# Mutations in an antibody Fv modelled against a Vibrio TUDOR domain protein

The target was a hypervirulence associated TUDOR domain-containing protein from Vibrio, and the sequence used may represent one domain of it. The site comprised a short helix, its flanking loops and neighbouring strand residues.

Target sequence: MKTKRKAEDFKVDQKVSWTSQARGAVTKKSGKVVAIKPVGITSSAYAKANFPNHAKMFDGHLDSRKVTLLVEVPNGNAKPKLYLPYPSTLKDED

Starting Fv: VH: EVQLVQSGAEVKKPGSSVKVSCKASGGTFRYYRYSWVRQAPGQGLEWMGGILIVTDTINYAQKFQGRVTITADESTSTAYMELSSLRSEDTAVYYCAREDLRLFGFDIWGQGTLVTVSS VL: NFMLTQPHSVSESPGKTVTISCTRSSGDTENFLVYWYQQRPGSAPTTVIYRNKNRPSGVPDRFSGSIDSSSNSASLTISGLKTEDEADYYCQSFDFDLGVWVFGGGTKLTVL

Numbering runs sequentially along each chain. Antibody residues carry the prefix VH or VL, and unprefixed residues belong to the target. Initially, VL lay mainly against the P38 to T42 loop and helix residues A45, K48 and A49, while VH reached Y46, N50 to P52, P38, V12 and D13. All structures and binding outcomes here were predicted in silico, and none was measured.

## VH T55S/L103I

The first candidate, VH T55S/L103I, greatly improved the modelled interface. In CDR-H2, VH S55 kept the threonine's hydrogen bond to the N50 backbone and its packing against F51. In CDR-H3, VH I103 gave up the leucine's contact with P38. Elsewhere, VH Y31 reached V34, and VH V54 settled against V34 and F51. Removing the threonine methyl may have let CDR-H2 fit this hydrophobic patch more closely, although the mutations were not tested separately. This candidate became the parent sequence.

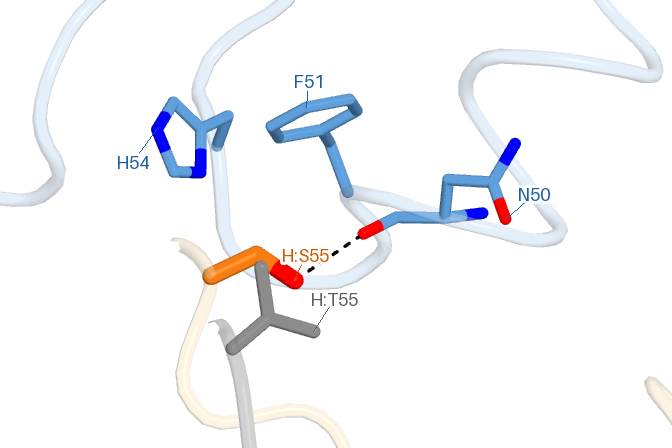
VH T55S beside N50, F51 and H54, with the old side chain gray, the new one orange and target residues blue. Dashes in these pictures mark polar contacts in a single prediction; the description keeps to bonds found in a majority of the models.

## VH T57I and VL N31S

VH T57I with VL N31S was predicted to be severely damaging. In the parent sequence, VH T57 rested on P52, and VL N31 in CDR-L1 hydrogen-bonded to the backbone and side chain of T42. Serine may be too short to preserve those bonds, but the candidate could not be placed reliably on the target, so its contacts were unknown.

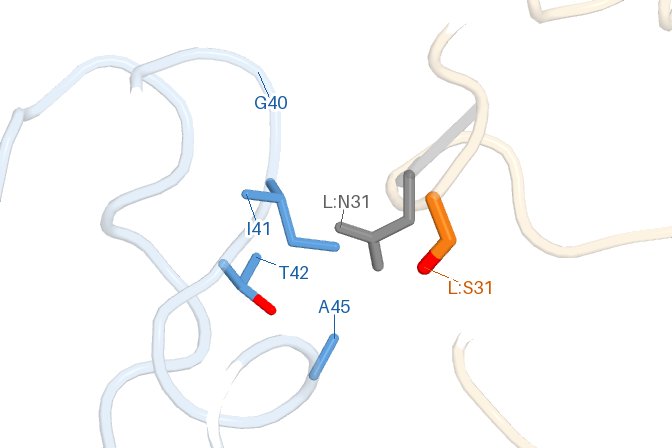
VL N31S with target residues G40, I41, T42 and A45.

## VH T57L and VL E30N

With VH T57L and VL E30N, the modelled interface deteriorated sharply. VH L57 retained P52 and added N50, whereas VL N30 only grazed T42, against which the glutamate had packed. VH V54 lost V34 and F51, and VH S55 also left F51. The bulkier leucine may have displaced its CDR-H2 neighbours, though the loosened CDR-L1 contact could also have mattered.

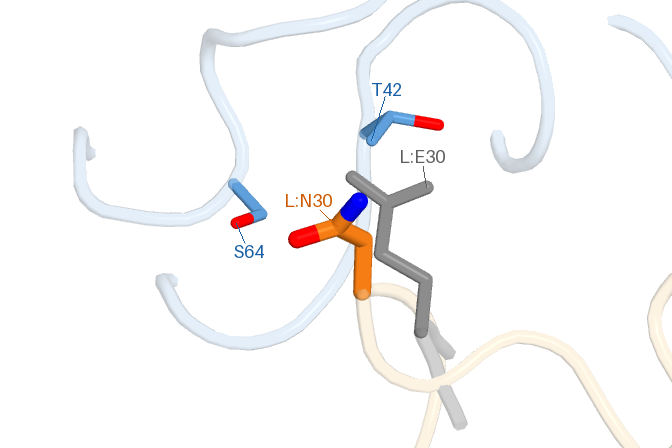
VL E30N near T42 and S64.

## VL L98V/G99L

The CDR-L3 pair VL L98V/G99L was predicted to stabilize the complex. VL L99 packed against K48, where glycine had made no lasting contact; VL position 98 had none before or after. VL D97 lost its salt bridge to K48, but the VL F96 backbone gained a hydrogen bond to that lysine. VH R33 also bonded to the A49 backbone, and VH F104 packed against A49. A closer fit around the helix plausibly outweighed the lost ion pair. Both mutations entered the parent sequence.

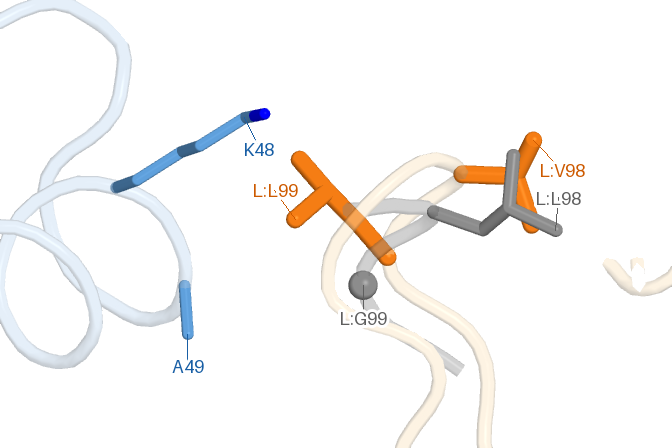
VL L98V/G99L with K48 and A49.

## VH R33Q and VL R51L

Combining VH R33Q and VL R51L was expected to reduce affinity substantially. VH R33 in CDR-H1 had hydrogen-bonded to N50 and the A49 backbone, while glutamine held no stable contact. In CDR-L2, VL L51 still touched P38 but lost the arginine's bond to the V39 backbone. Both arginines appeared to serve as long-reaching donors, a role for which glutamine is probably too short and leucine lacks the polar group.

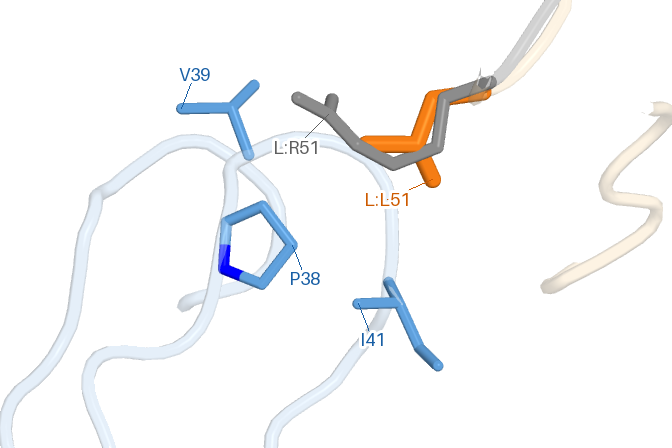
VL R51L alongside P38, V39 and I41.

## VH V54I/S55T

VH V54I/S55T was predicted to destabilize the complex strongly. VH I54 kept V34 but lost F51. VH T55 lay against F51 and H54 without the serine's bond to the N50 backbone, and VH Y31 lost V34. VH R30 gained a salt bridge to D13 but also approached the like-charged K32. Each mutation added just one carbon, suggesting little spare room at the CDR-H2 tip.

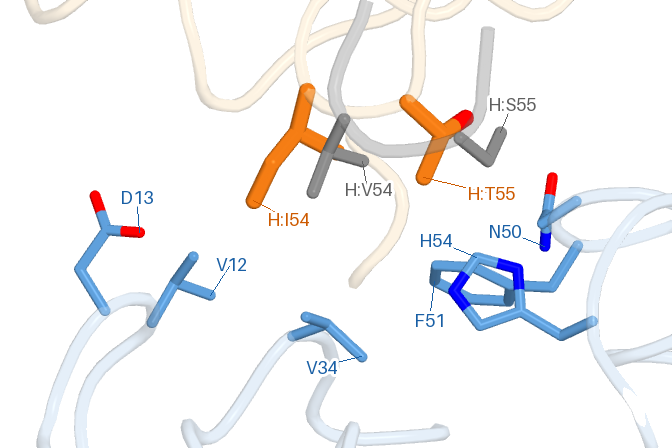
VH V54I/S55T with V12, D13, V34, N50, F51 and H54.

## VH V54R/S55W

The modelled interface deteriorated markedly with VH V54R/S55W. VH R54 exchanged hydrophobic contact with V34 and F51 for a salt bridge to E72, and VH W55 lay along P52, N53 and H54 instead of N50 and F51. VH Y31 lost its hold on V12 and D13. The large side chains found new partners, apparently at the expense of the close fit of the smaller ones.

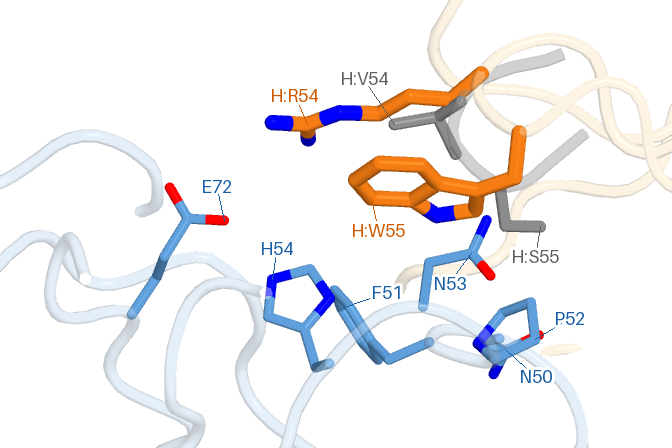
VH V54R/S55W with N50 to H54 and E72, the old binder superimposed on the new pose.

## VH Y31R and VL F96S

VH Y31R together with VL F96S was predicted to be highly damaging. VH Y31 had packed against V12, D13 and V34 while hydrogen-bonding to D13; arginine offered only a salt bridge to D13. VL F96 had covered I41, A45 and A49, whereas serine merely brushed A45 and K48. The Fv shifted, and CDR-H2 lost contacts with V34, F51 and the N50 backbone. One or both rings probably helped to set the binding orientation.

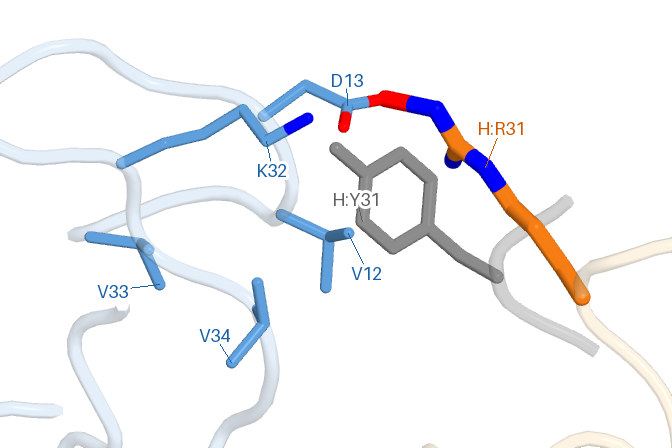
VH Y31R among V12, D13, K32, V33 and V34.

## VH E99D/R102G

In CDR-H3, VH E99D/R102G was expected to reduce affinity. VH R102 had packed against I36, and glycine only skimmed P38. Neither acidic residue at VH position 99 engaged the target consistently. VH Y31 and VH V54 lost V34, and the latter also lost F51, despite new VL packing at G40 and A49. An indirect effect through loop shape was possible.

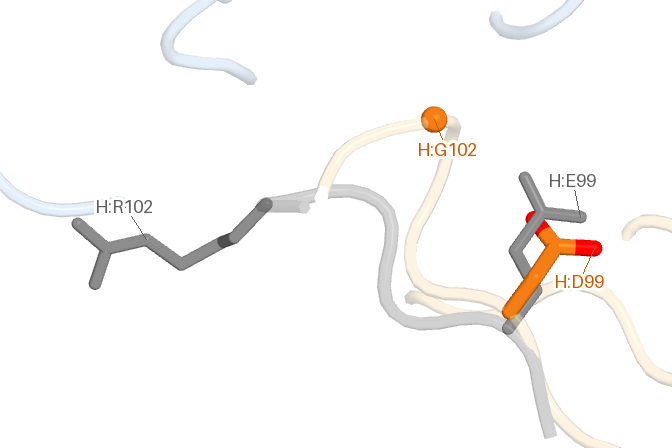
VH E99D/R102G with the old binder superimposed on the new pose and no target residue near enough to be drawn.

## VH L52I and VL F94R

The candidate carrying VH L52I and VL F94R was predicted to destabilize the complex considerably. VH I52 retained N50 and added P52, but VL R94 lost the phenylalanine's contact with A49. The pose moved, bringing VH S55 to N53 and taking VH Y31 away from V12 and D13. A charged side chain may suit the small nonpolar A49 poorly, although altered branching in CDR-H2 could also have driven the movement.

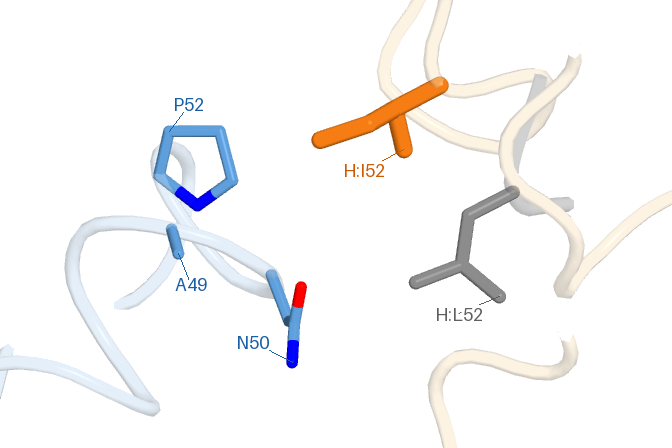
VH L52I next to A49, N50 and P52.

## VL F96Q/L99I

VL F96Q/L99I was expected to reduce affinity greatly. VL Q96 kept A45 but lost I41, A49 and the backbone bond to K48. VL I99 retained K48 and added A49, while across the interface VH Y31 and VH V54 lost V34. Loss of the broad aromatic surface seemed the likelier cause, since isoleucine preserved its local packing.

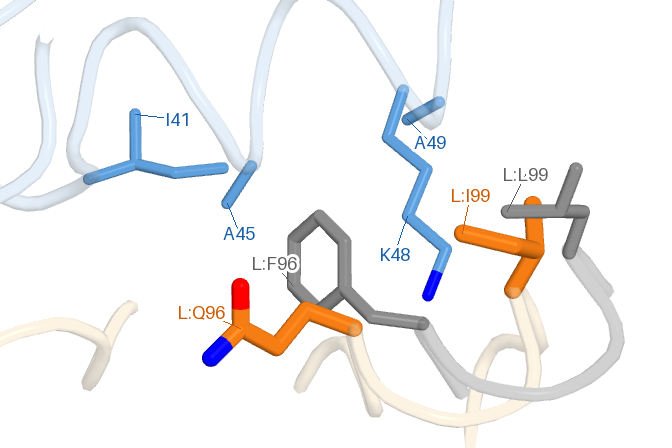
VL F96Q/L99I with I41, A45, K48 and A49.

## VH S55T and VL L99G

When VH S55T and VL L99G restored two starting residues, the modelled interface deteriorated steeply. Threonine again touched F51 and H54 without bonding to the N50 backbone, and glycine gave up the packing against K48. VH V54 lost V34 and F51. This suggested that VH S55, VL L99 or both had contributed to the earlier gains.

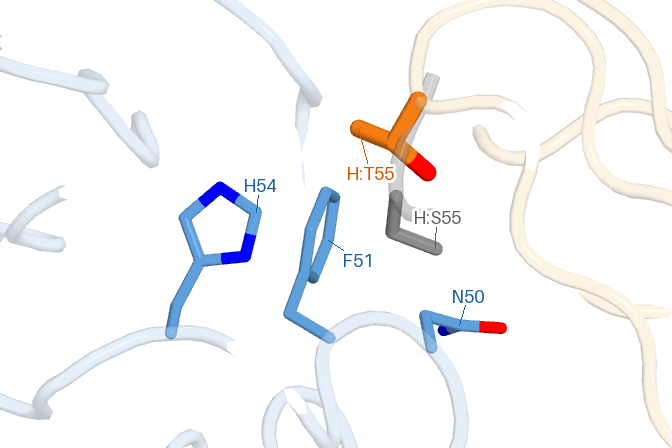
VH S55T beside N50, F51 and H54.

## VH Y34F/R102G

VH Y34F/R102G was predicted to be tolerated, with essentially no change, and the parent sequence was retained. Neither aromatic residue at VH position 34 made a persistent target contact. Glycine replaced the arginine's packing against I36 with marginal contacts to I36, P38 and Y46. VH R102 thus appeared dispensable, pointing to VH E99D as the earlier liability, unless VH Y34F compensated here.

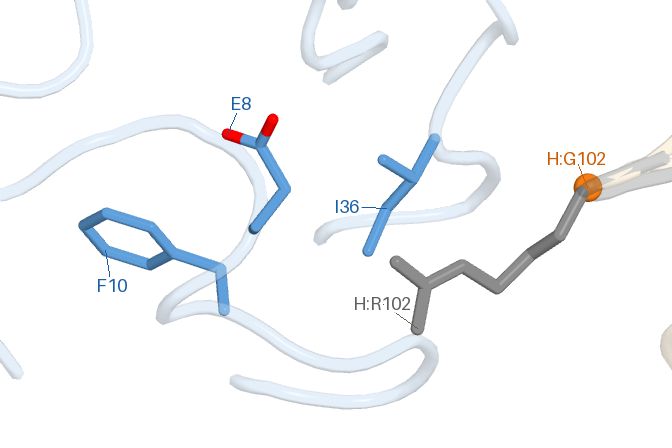
VH R102G with target residues E8, F10 and I36.

## VH T28L/I53L

VH T28L/I53L was expected to enhance affinity. In CDR-H1, VH L28 packed against V12, where threonine had made no sustained contact. VH position 53 had no regular target partner in either form, and VH F104 gained Y46. Leucine plausibly extended the hydrophobic cover of V12, though an indirect contribution from VH I53L could not be excluded. Both mutations were carried into the parent sequence.

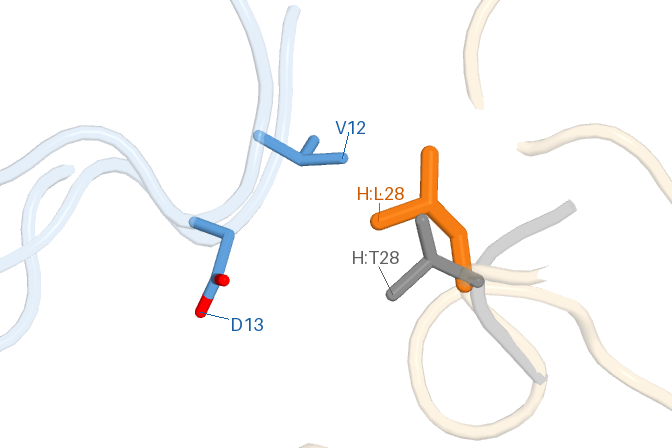
VH T28L near V12 and D13.

## VH Y31N and VL F96E

Pairing VH Y31N with VL F96E was predicted to be very damaging. VH N31 kept none of the tyrosine's contacts with V12, D13 and V34. VL E96 retained A45 and the backbone bond to K48 but lost I41 and A49, and VH V54 again left V34 and F51. Smaller polar residues seemed unable to replace the rings on these largely nonpolar patches.

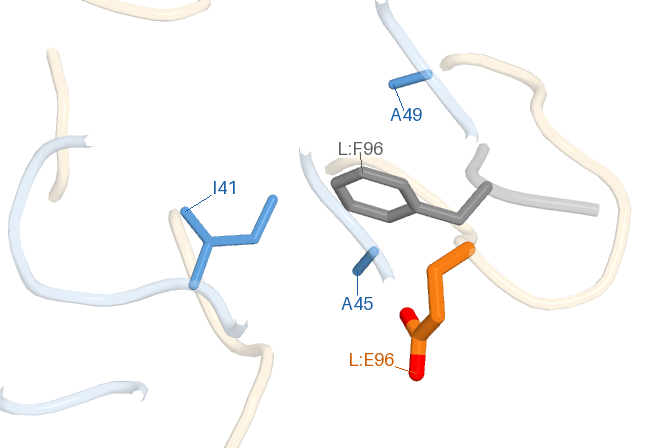
VL F96E with I41, A45 and A49.

## Final sequence and target preferences

The best candidate overall carried VH T28L/I53L/T55S/L103I and VL L98V/G99L. Its modelled interface was greatly improved over the start and was predicted with confidence.

Final Fv: VH: EVQLVQSGAEVKKPGSSVKVSCKASGGLFRYYRYSWVRQAPGQGLEWMGGILLVSDTINYAQKFQGRVTITADESTSTAYMELSSLRSEDTAVYYCAREDLRIFGFDIWGQGTLVTVSS VL: NFMLTQPHSVSESPGKTVTISCTRSSGDTENFLVYWYQQRPGSAPTTVIYRNKNRPSGVPDRFSGSIDSSSNSASLTISGLKTEDEADYYCQSFDFDVLVWVFGGGTKLTVL

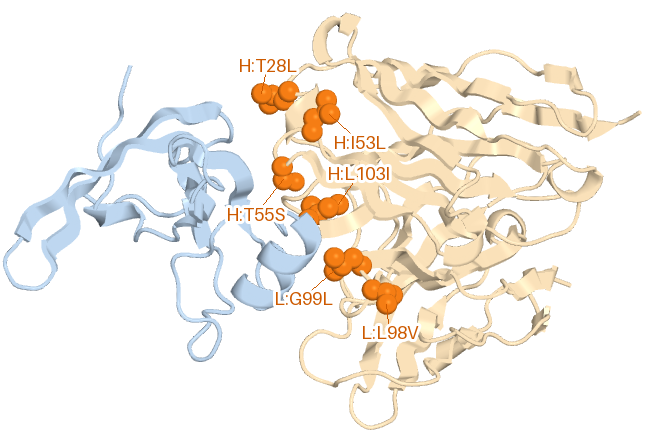
The whole final complex, with the target pale blue, the binder pale orange and side chains that differ from the start as orange spheres.

The predictions favored aromatic and aliphatic cover at both ends of the site. At one end, VH Y31 spanned V12, D13 and V34, with VH L28 also on V12. At the other, VL F94, VL F96 and VH F104 together covered I41 and helix residues A45, Y46 and A49, while VL L99 lay against K48. Between them, the preferred CDR-H2 residues were compact: VH V54 on V34 and F51, VH S55 bonded to the N50 backbone, and VH T57 on P52. The favored polar side chains reached the target backbone, namely VH R33 at A49, VL R51 at V39 and VL N31 at T42.

The predictions disfavored enlarging the CDR-H2 tip, replacing the contacting aromatics with polar or charged residues, and shortening the side chains that bonded to the backbone. New salt bridges did not rescue candidates that lost packing. Because all mutations were tested in pairs, these preferences at individual positions remain inferences.